Side-chain replacements in a nanobody against FliS

The target was the flagellar export chaperone FliS from Chromobacterium: MEYAAVDNYTRAHVDMRLVGASPVELVLLLTDGLLEELCRVKSHILHQRLAEKEKSVDKCLRILHGLSASLDLERQDSLAHEMDKLYMHCAWKLNDASARLVVEPLDEVIKLTSDIREGWQNAFDENR

The starting nanobody, numbered sequentially like the target, was: EVQLVESGGGLVQAGGSLRLSCVASGITSNLFWAAWYRQPPGNERDWVATILGETTLYADSVKGRFTVSRDNAKNTLYLQMNSLEPEDTATYYCWDAIRKIWGQGTLVTVSS

The predicted pose of the binder on its target:
Amino acid sequence: MEYAAVDNYTRAHVDMRLVGASPVELVLLLTDGLLEELCRVKSHILHQRLAEKEKSVDKCLRILHGLSASLDLERQDSLAHEMDKLYMHCAWKLNDASARLVVEPLDEVIKLTSDIREGWQNAFDENR
Amino acid sequence: EVQLVESGGGLVQAGGSLRLSCVASGITSNLFWAAWYRQPPGNERDWVATILGETTLYADSVKGRFTVSRDNAKNTLYLQMNSLEPEDTATYYCWDAIRKIWGQGTLVTVSS
Repeated sequence: MEYAAVDNYTRAHVDMRLVGASPVELVLLLTDGLLEELCRVKSHILHQRLAEKEKSVDKCLRILHGLSASLDLERQDSLAHEMDKLYMHCAWKLNDASARLVVEPLDEVIKLTSDIREGWQNAFDENR
Repeated sequence: EVQLVESGGGLVQAGGSLRLSCVASGITSNLFWAAWYRQPPGNERDWVATILGETTLYADSVKGRFTVSRDNAKNTLYLQMNSLEPEDTATYYCWDAIRKIWGQGTLVTVSS
């Protein structure tokens, strides 16, 4: 089982907070977790903590996979297709930053993740 | 009621340029998350470009030729199309991802 070790931090955090949460609230929580972990990757690269960097990258990729896997691409909602493109782009840039041990592509992913979070927040606010 | 109205389409020679506009009315916030799509004659609607906050993404077929931008003061989304090719011929639609609404479209015809 490939996701049995999925992000105990994110799952524990999510489990305690998601009773009764809407799908948008779940996505916001996971996106916040992703943003926090991306900042940890940046810190690990800058301080040359390579083992910790690999763990944080893996956690980021698992969160991205979970967000992407939750999308209903078979529906007519083009929002799911937009999000799939954005998550794929994030994963690609994160892998690039990790492989090259540079922060510039990572800063781009952090900015994009922040914009994604704001986009979801705006969508949540419009639907209240 | 929120409405999106595209304009700026028309007939242009290959190699030419056009700037499309999409004006949003009835919104209380800006077009933070919006996109351009296009539908070539007899074909399905294809994604062209997305703007989300300050981030922009482009389809491979238009990257380097098209630029999406936004003017929050005018609630307007723009698509600058350069180096147009006959394959760019389509009805262009803007889409508000937050409110899930489409404009009515503006036709672009690129002649060879």

Every structure and change in binding described here was computed, not measured.

1. Given phenylalanine 32 to tyrosine in CDR1 and leucine 52 to valine in CDR2, the variant was expected to bind about as well as the starting design, our initial reference. Tyr32 stayed against target Glu118 and Gly119 but left Asp115, while the shorter Val52 kept target Asp115 and lost Ile116. New contacts from binder Thr55 and Lys100 may have offset these losses. Neither replacement was kept.

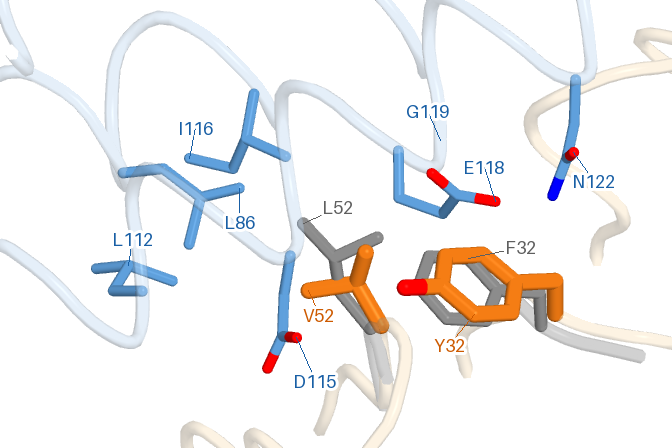
Phenylalanine 32 to tyrosine and leucine 52 to valine, with old side chains gray, new ones orange and target residues, including Asp115, Ile116 and Glu118, blue. These views use one predicted model apiece and draw its polar contacts as dashes; the text counts only contacts that most of the models share.

2. Next came serine 29 to leucine in CDR1 with threonine 55 to glycine in CDR2, which underperformed the reference in predicted binding. Ser29 had only grazed target Glu126, whereas Thr55 had rested against target Leu112 and hydrogen-bonded to Asp115. The variant could not be placed reliably, but losing the Thr55 side chain was a plausible cost.

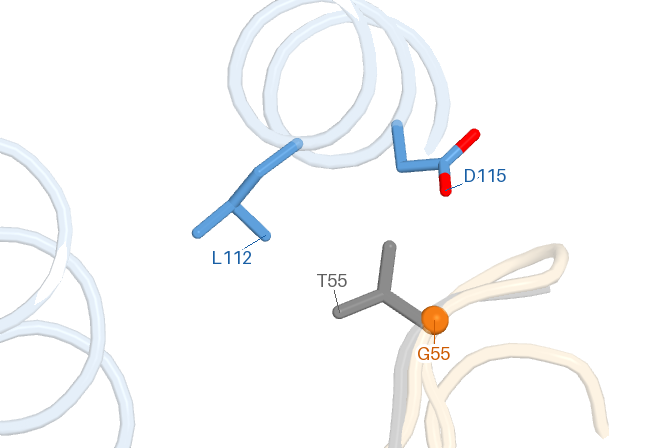
Threonine 55 to glycine, overlaid on the reference pose, beside target Leu112 and Asp115.

3. Per the model, alanine 97 to phenylalanine in CDR3 probably left recognition of FliS intact. The ring lay against target Leu79, which alanine had scarcely reached, and the nanobody shifted. Binder Trp47 gained target Ser78 and Leu79, but binder Trp33 lost Leu79 and Met83, and binder Tyr37 lost its hydrogen bond to target Glu82. The trade seemed even, and the reference stood.

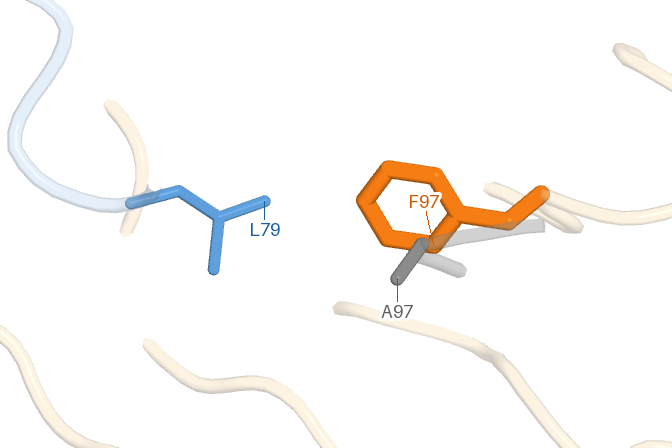
Alanine 97 to phenylalanine beside target Leu79.

4. With isoleucine 98 to leucine in CDR3, binding was expected to fall short of the reference. Ile98 had sat against target Asn122 and Glu126, and no dependable arrangement emerged for leucine. Since the two side chains are equal in size, the position of the branch may have mattered against this helix.

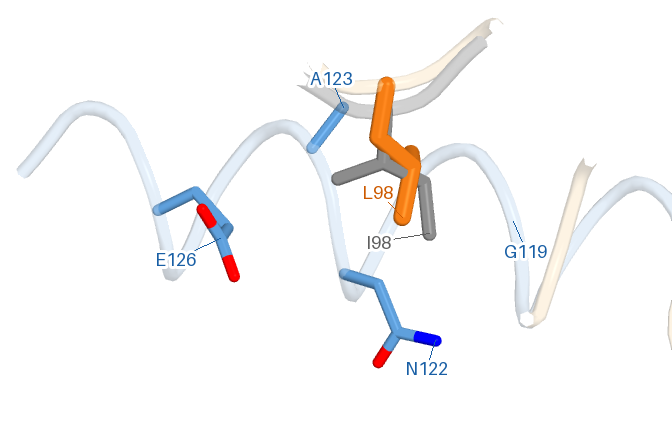
Isoleucine 98 to leucine near target Asn122, Ala123 and Glu126.

5. This variant carried threonine 28 to serine in CDR1 along with isoleucine 98 to leucine, and it trailed the reference in modelled binding. Its position on FliS was uncertain. Thr28 had made no lasting target contact, and the replacement at 98, unfavorable alone, was probably explanation enough.

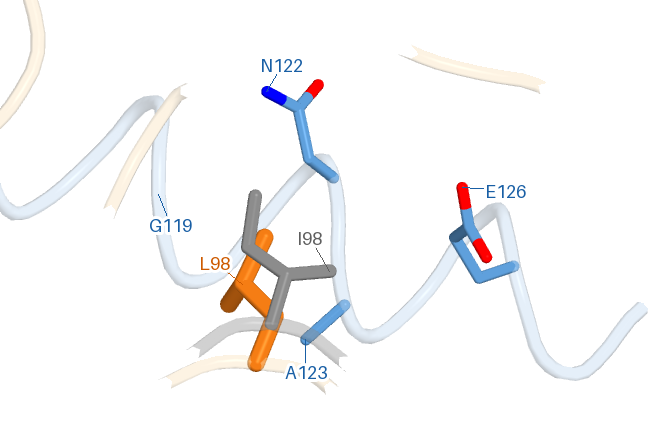
Isoleucine 98 to leucine with target Gly119, Asn122, Ala123 and Glu126.

6. According to the model, lysine 100 to glutamine in CDR3 probably enhanced recognition. Lys100 had lacked a steady partner, but Gln100 settled against target Leu79, while binder Trp33 and Leu52 both gained target Leu86. An uncharged side chain may have been easier to accommodate beside the hydrophobic Leu79. This variant became the reference.

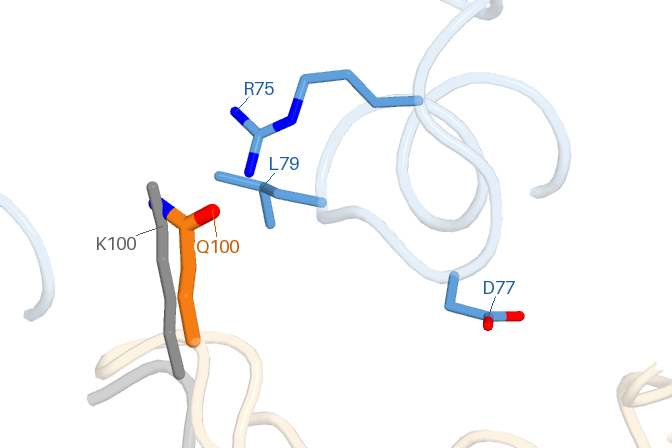
Lysine 100 to glutamine near target Arg75, Asp77 and Leu79.

7. Given leucine 52 to valine alone, the variant was expected to roughly equal the new reference in binding. Valine kept target Leu86 and Ile116 and exchanged Asp115 for Leu112, while binder Trp33 traded target Leu79 and Gly119 for Trp120. The hydrophobic patch apparently accepted either aliphatic residue, and the reference was unchanged.

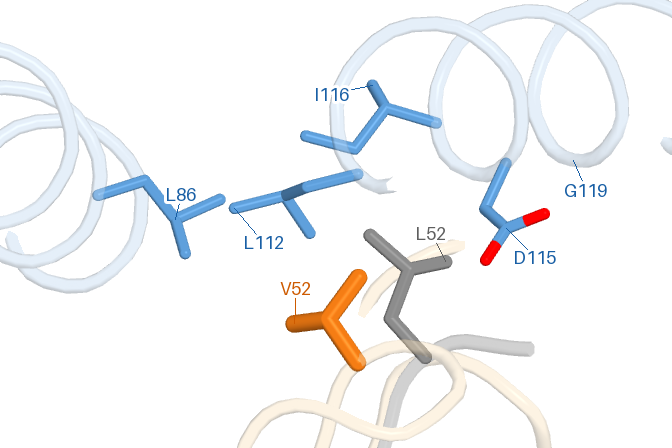
Leucine 52 to valine among target Leu86, Leu112, Asp115 and Ile116.

8. Here the nanobody carried leucine 52 to methionine and, in CDR3, arginine 99 to tryptophan, and its computed binding was poorer than that of the reference. Leu52 had touched target Leu86, Asp115 and Ile116, and Arg99 had formed a salt bridge with target Glu126. Tryptophan cannot supply that charge, but with paired replacements and no trustworthy structure, the cause remained open.

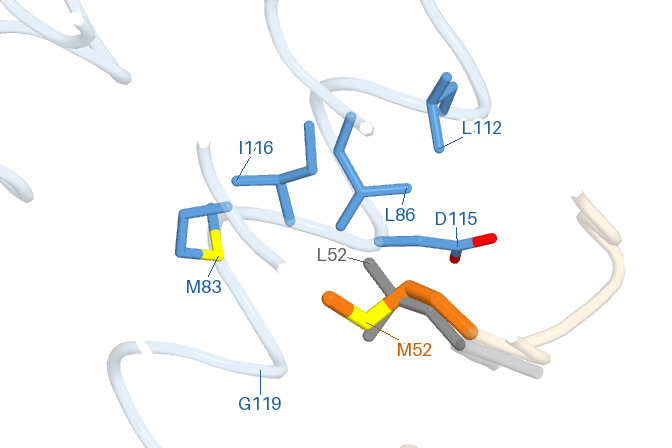
Leucine 52 to methionine near target Met83, Leu86 and Ile116.

9. Per the model, alanine 97 to phenylalanine with arginine 99 to leucine probably impaired recognition. No convincing complex emerged. Phe97 had been tolerated beside target Leu79 in the starting design, so suspicion fell on Leu99, which could not pair with the charge of target Glu126.

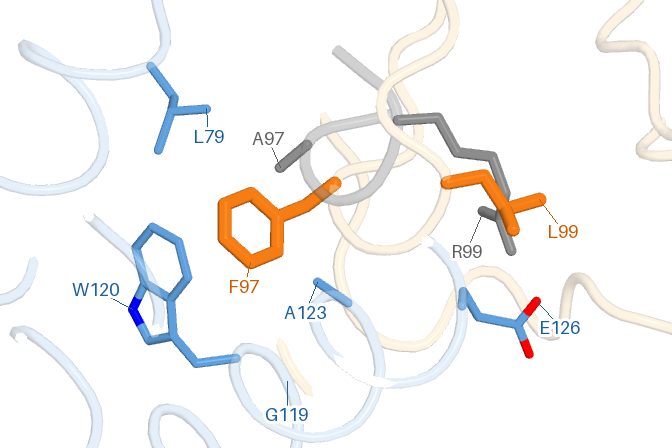
Alanine 97 to phenylalanine and arginine 99 to leucine, with target Leu79, Ala123 and Glu126.

10. With isoleucine 98 to tyrosine, the variant was expected to bind less well than the reference. Tyrosine kept target Ala123 and reached Gly119, but gave up Asn122 and Glu126. Binder Arg99 also lost its packing against Glu126, and binder Leu52 left target Leu86. The bulky ring seemed to disturb the fit beyond its own site.

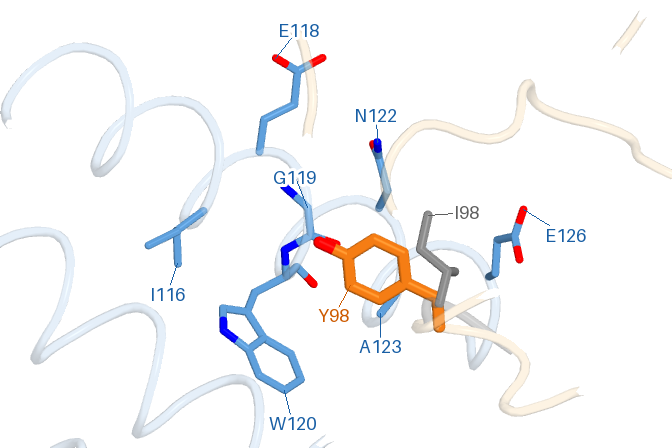
Isoleucine 98 to tyrosine beside target Gly119, Asn122, Ala123 and Glu126.

11. This variant combined leucine 52 to valine with leucine 57 to isoleucine, both in CDR2, and underperformed the reference in predicted binding. Val52 held target Leu86 and Asp115 but lost Ile116, while Ile57 met target Leu86 and His89 just as leucine had. Binder Arg99 lost its packing against target Glu126. These small differences did not clearly explain the result.

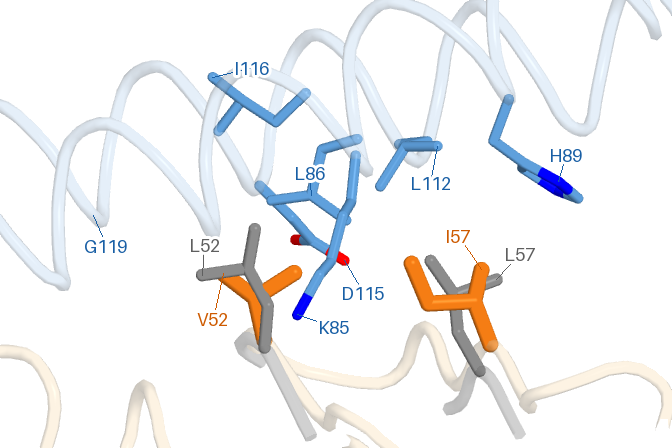
Leucine 52 to valine and leucine 57 to isoleucine near target Leu86, His89, Asp115 and Ile116.

12. In the model, tryptophan 33 to isoleucine in CDR1 with leucine 57 to isoleucine probably enhanced recognition, and by a large margin. Ile33 retained target Leu79 and Gly119 while releasing Met83 and Leu86, and Ile57 added target Lys85. Elsewhere, binder Leu52 reached target Leu112, binder Trp95 met target Asp77, and binder Gln100 hydrogen-bonded to target Arg75, although the nanobody lost contacts from Glu54 and the Arg99 salt bridge. A smaller residue at 33 may have let it sit better against the helices, but neither replacement was tried alone. Both entered the reference.

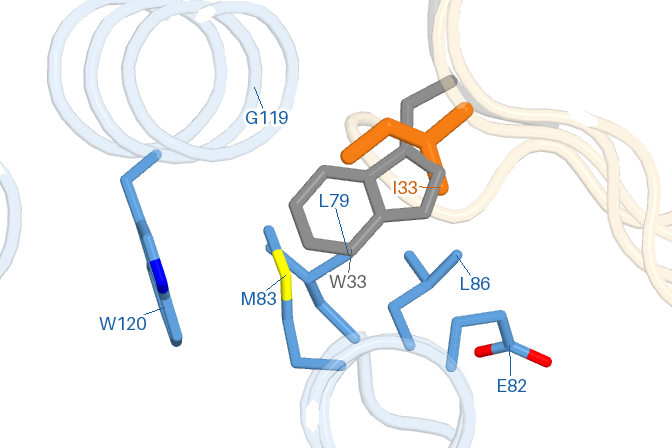
Tryptophan 33 to isoleucine among target Leu79, Met83, Leu86 and Gly119.

13. Given threonine 55 to serine and isoleucine 98 to tyrosine, binding was expected to fall far short of that reference. Ser55 kept target Leu112 and added side-chain and backbone hydrogen bonds to Asp115. Tyr98, however, again abandoned target Asn122 and Glu126, this time reaching Leu79. Binder Phe32 lost target Asp115 and Glu118, and binder Ile33 lost target Gly119. Tyrosine, already unfavorable alone, was the likelier cause.

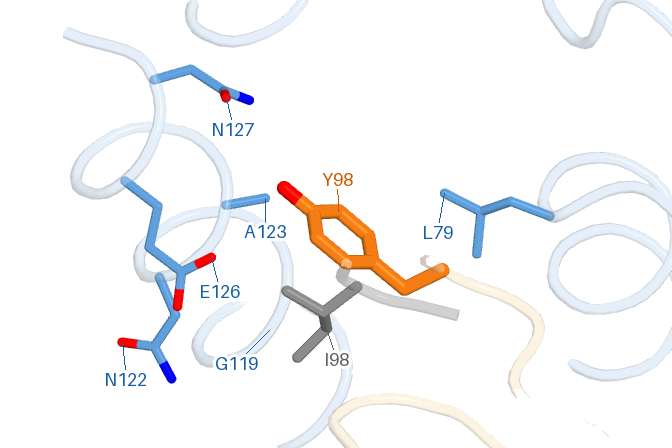
Isoleucine 98 to tyrosine with target Leu79, Asn122, Ala123 and Glu126.

14. The nanobody carrying leucine 52 to valine and threonine 55 to serine outperformed the reference in modelled binding. Val52 kept target Leu86 and Asp115 but let go of Leu112 and Ile116. Where Thr55 had only touched target Leu112, Ser55 also lay against Asp115 and made side-chain and backbone hydrogen bonds to it. Framework Tyr37 gained a hydrogen bond to target Lys85. The smaller side chains may together have let CDR2 approach the target's acidic Asp115 more closely, and both were carried forward.

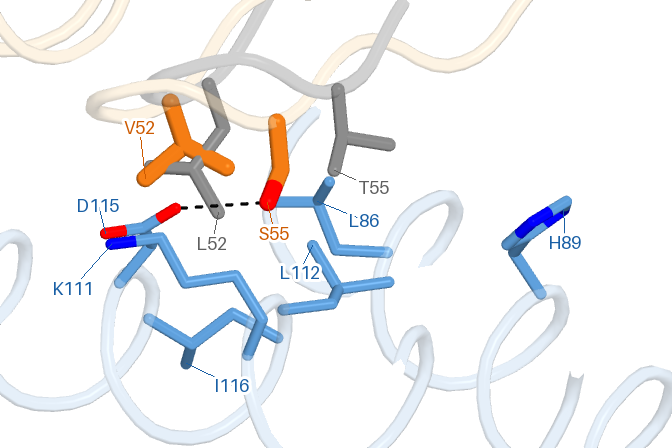
Leucine 52 to valine and threonine 55 to serine beside target Leu86, Leu112 and Asp115.

15. Per the model, valine 52 to lysine with arginine 99 to tyrosine probably impaired recognition severely. The variant found no reliable placement. Lysine would have brought a charge beside the hydrophobic target Leu86, despite Asp115 nearby, and tyrosine could not maintain the salt bridge to target Glu126 that Arg99 had regained. Either could have contributed.

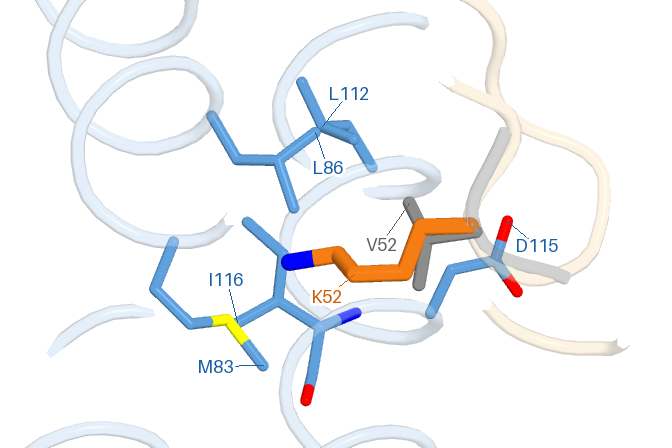
Valine 52 to lysine, overlaid on the reference pose, near target Leu86, Leu112 and Asp115.

16. With valine 52 to threonine and glycine 53 to leucine in CDR2, the variant was expected to bind far less well than the reference. Its bound arrangement was uncertain. Threonine would have put a hydroxyl near target Leu86, and leucine may have crowded target Asp115, which Gly53 had only brushed, or strained the loop.

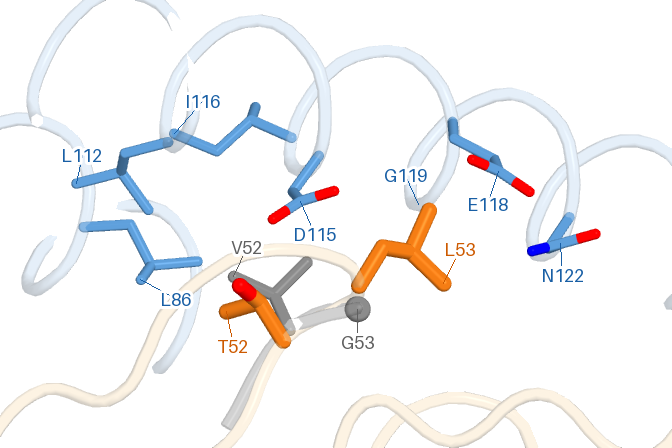
Valine 52 to threonine and glycine 53 to leucine, overlaid on the reference pose, near target Leu86, Asp115 and Gly119.

The best design overall was variant 14, predicted to bind far better than the start. It carried Ile33, Val52, Ser55, Ile57 and Gln100, and its interface was modelled with confidence.

Its sequence was: EVQLVESGGGLVQAGGSLRLSCVASGITSNLFIAAWYRQPPGNERDWVATIVGESTIYADSVKGRFTVSRDNAKNTLYLQMNSLEPEDTATYYCWDAIRQIWGQGTLVTVSS

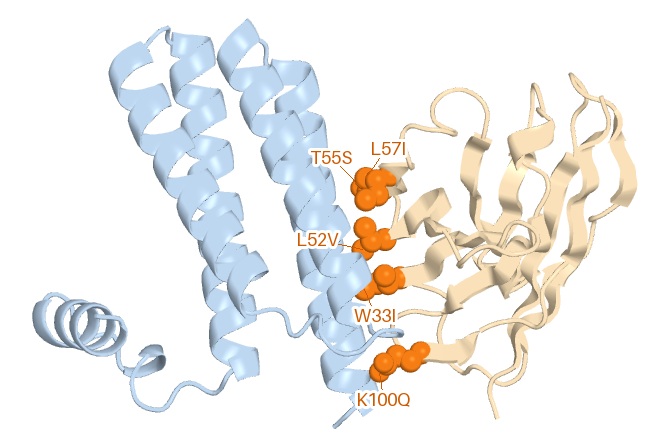
The whole final complex, with FliS pale blue, the nanobody pale orange and side chains that differ from the start as orange spheres.

Taken together, the predictions favored compact aliphatic side chains against the FliS helices: binder Ile33 on target Leu79 and Gly119, binder Val52 on target Leu86 and Asp115, and binder Ile57 on target Lys85, Leu86 and His89. These arrived in paired replacements, so their separate worth remained uncertain. At binder position 98, facing target Asn122, Ala123 and Glu126, isoleucine was preferred to leucine or tyrosine.

Around that core, the favored design gave the target's charges polar partners: the nanobody's Ser55 for Asp115, its Glu54 for Lys111, its Arg99 for Glu126, and its Tyr37 and Thr50 for Glu82. Its Phe32, Trp47, Trp95 and Trp102 added aromatic packing, and glutamine was preferred to lysine at 100, although it kept no steady contact in the final complex. The predictions disfavored variants that removed binder Arg99, put glycine at 55 or leucine at 53, or placed methionine, lysine or threonine at 52, though each of these was seen only alongside another replacement.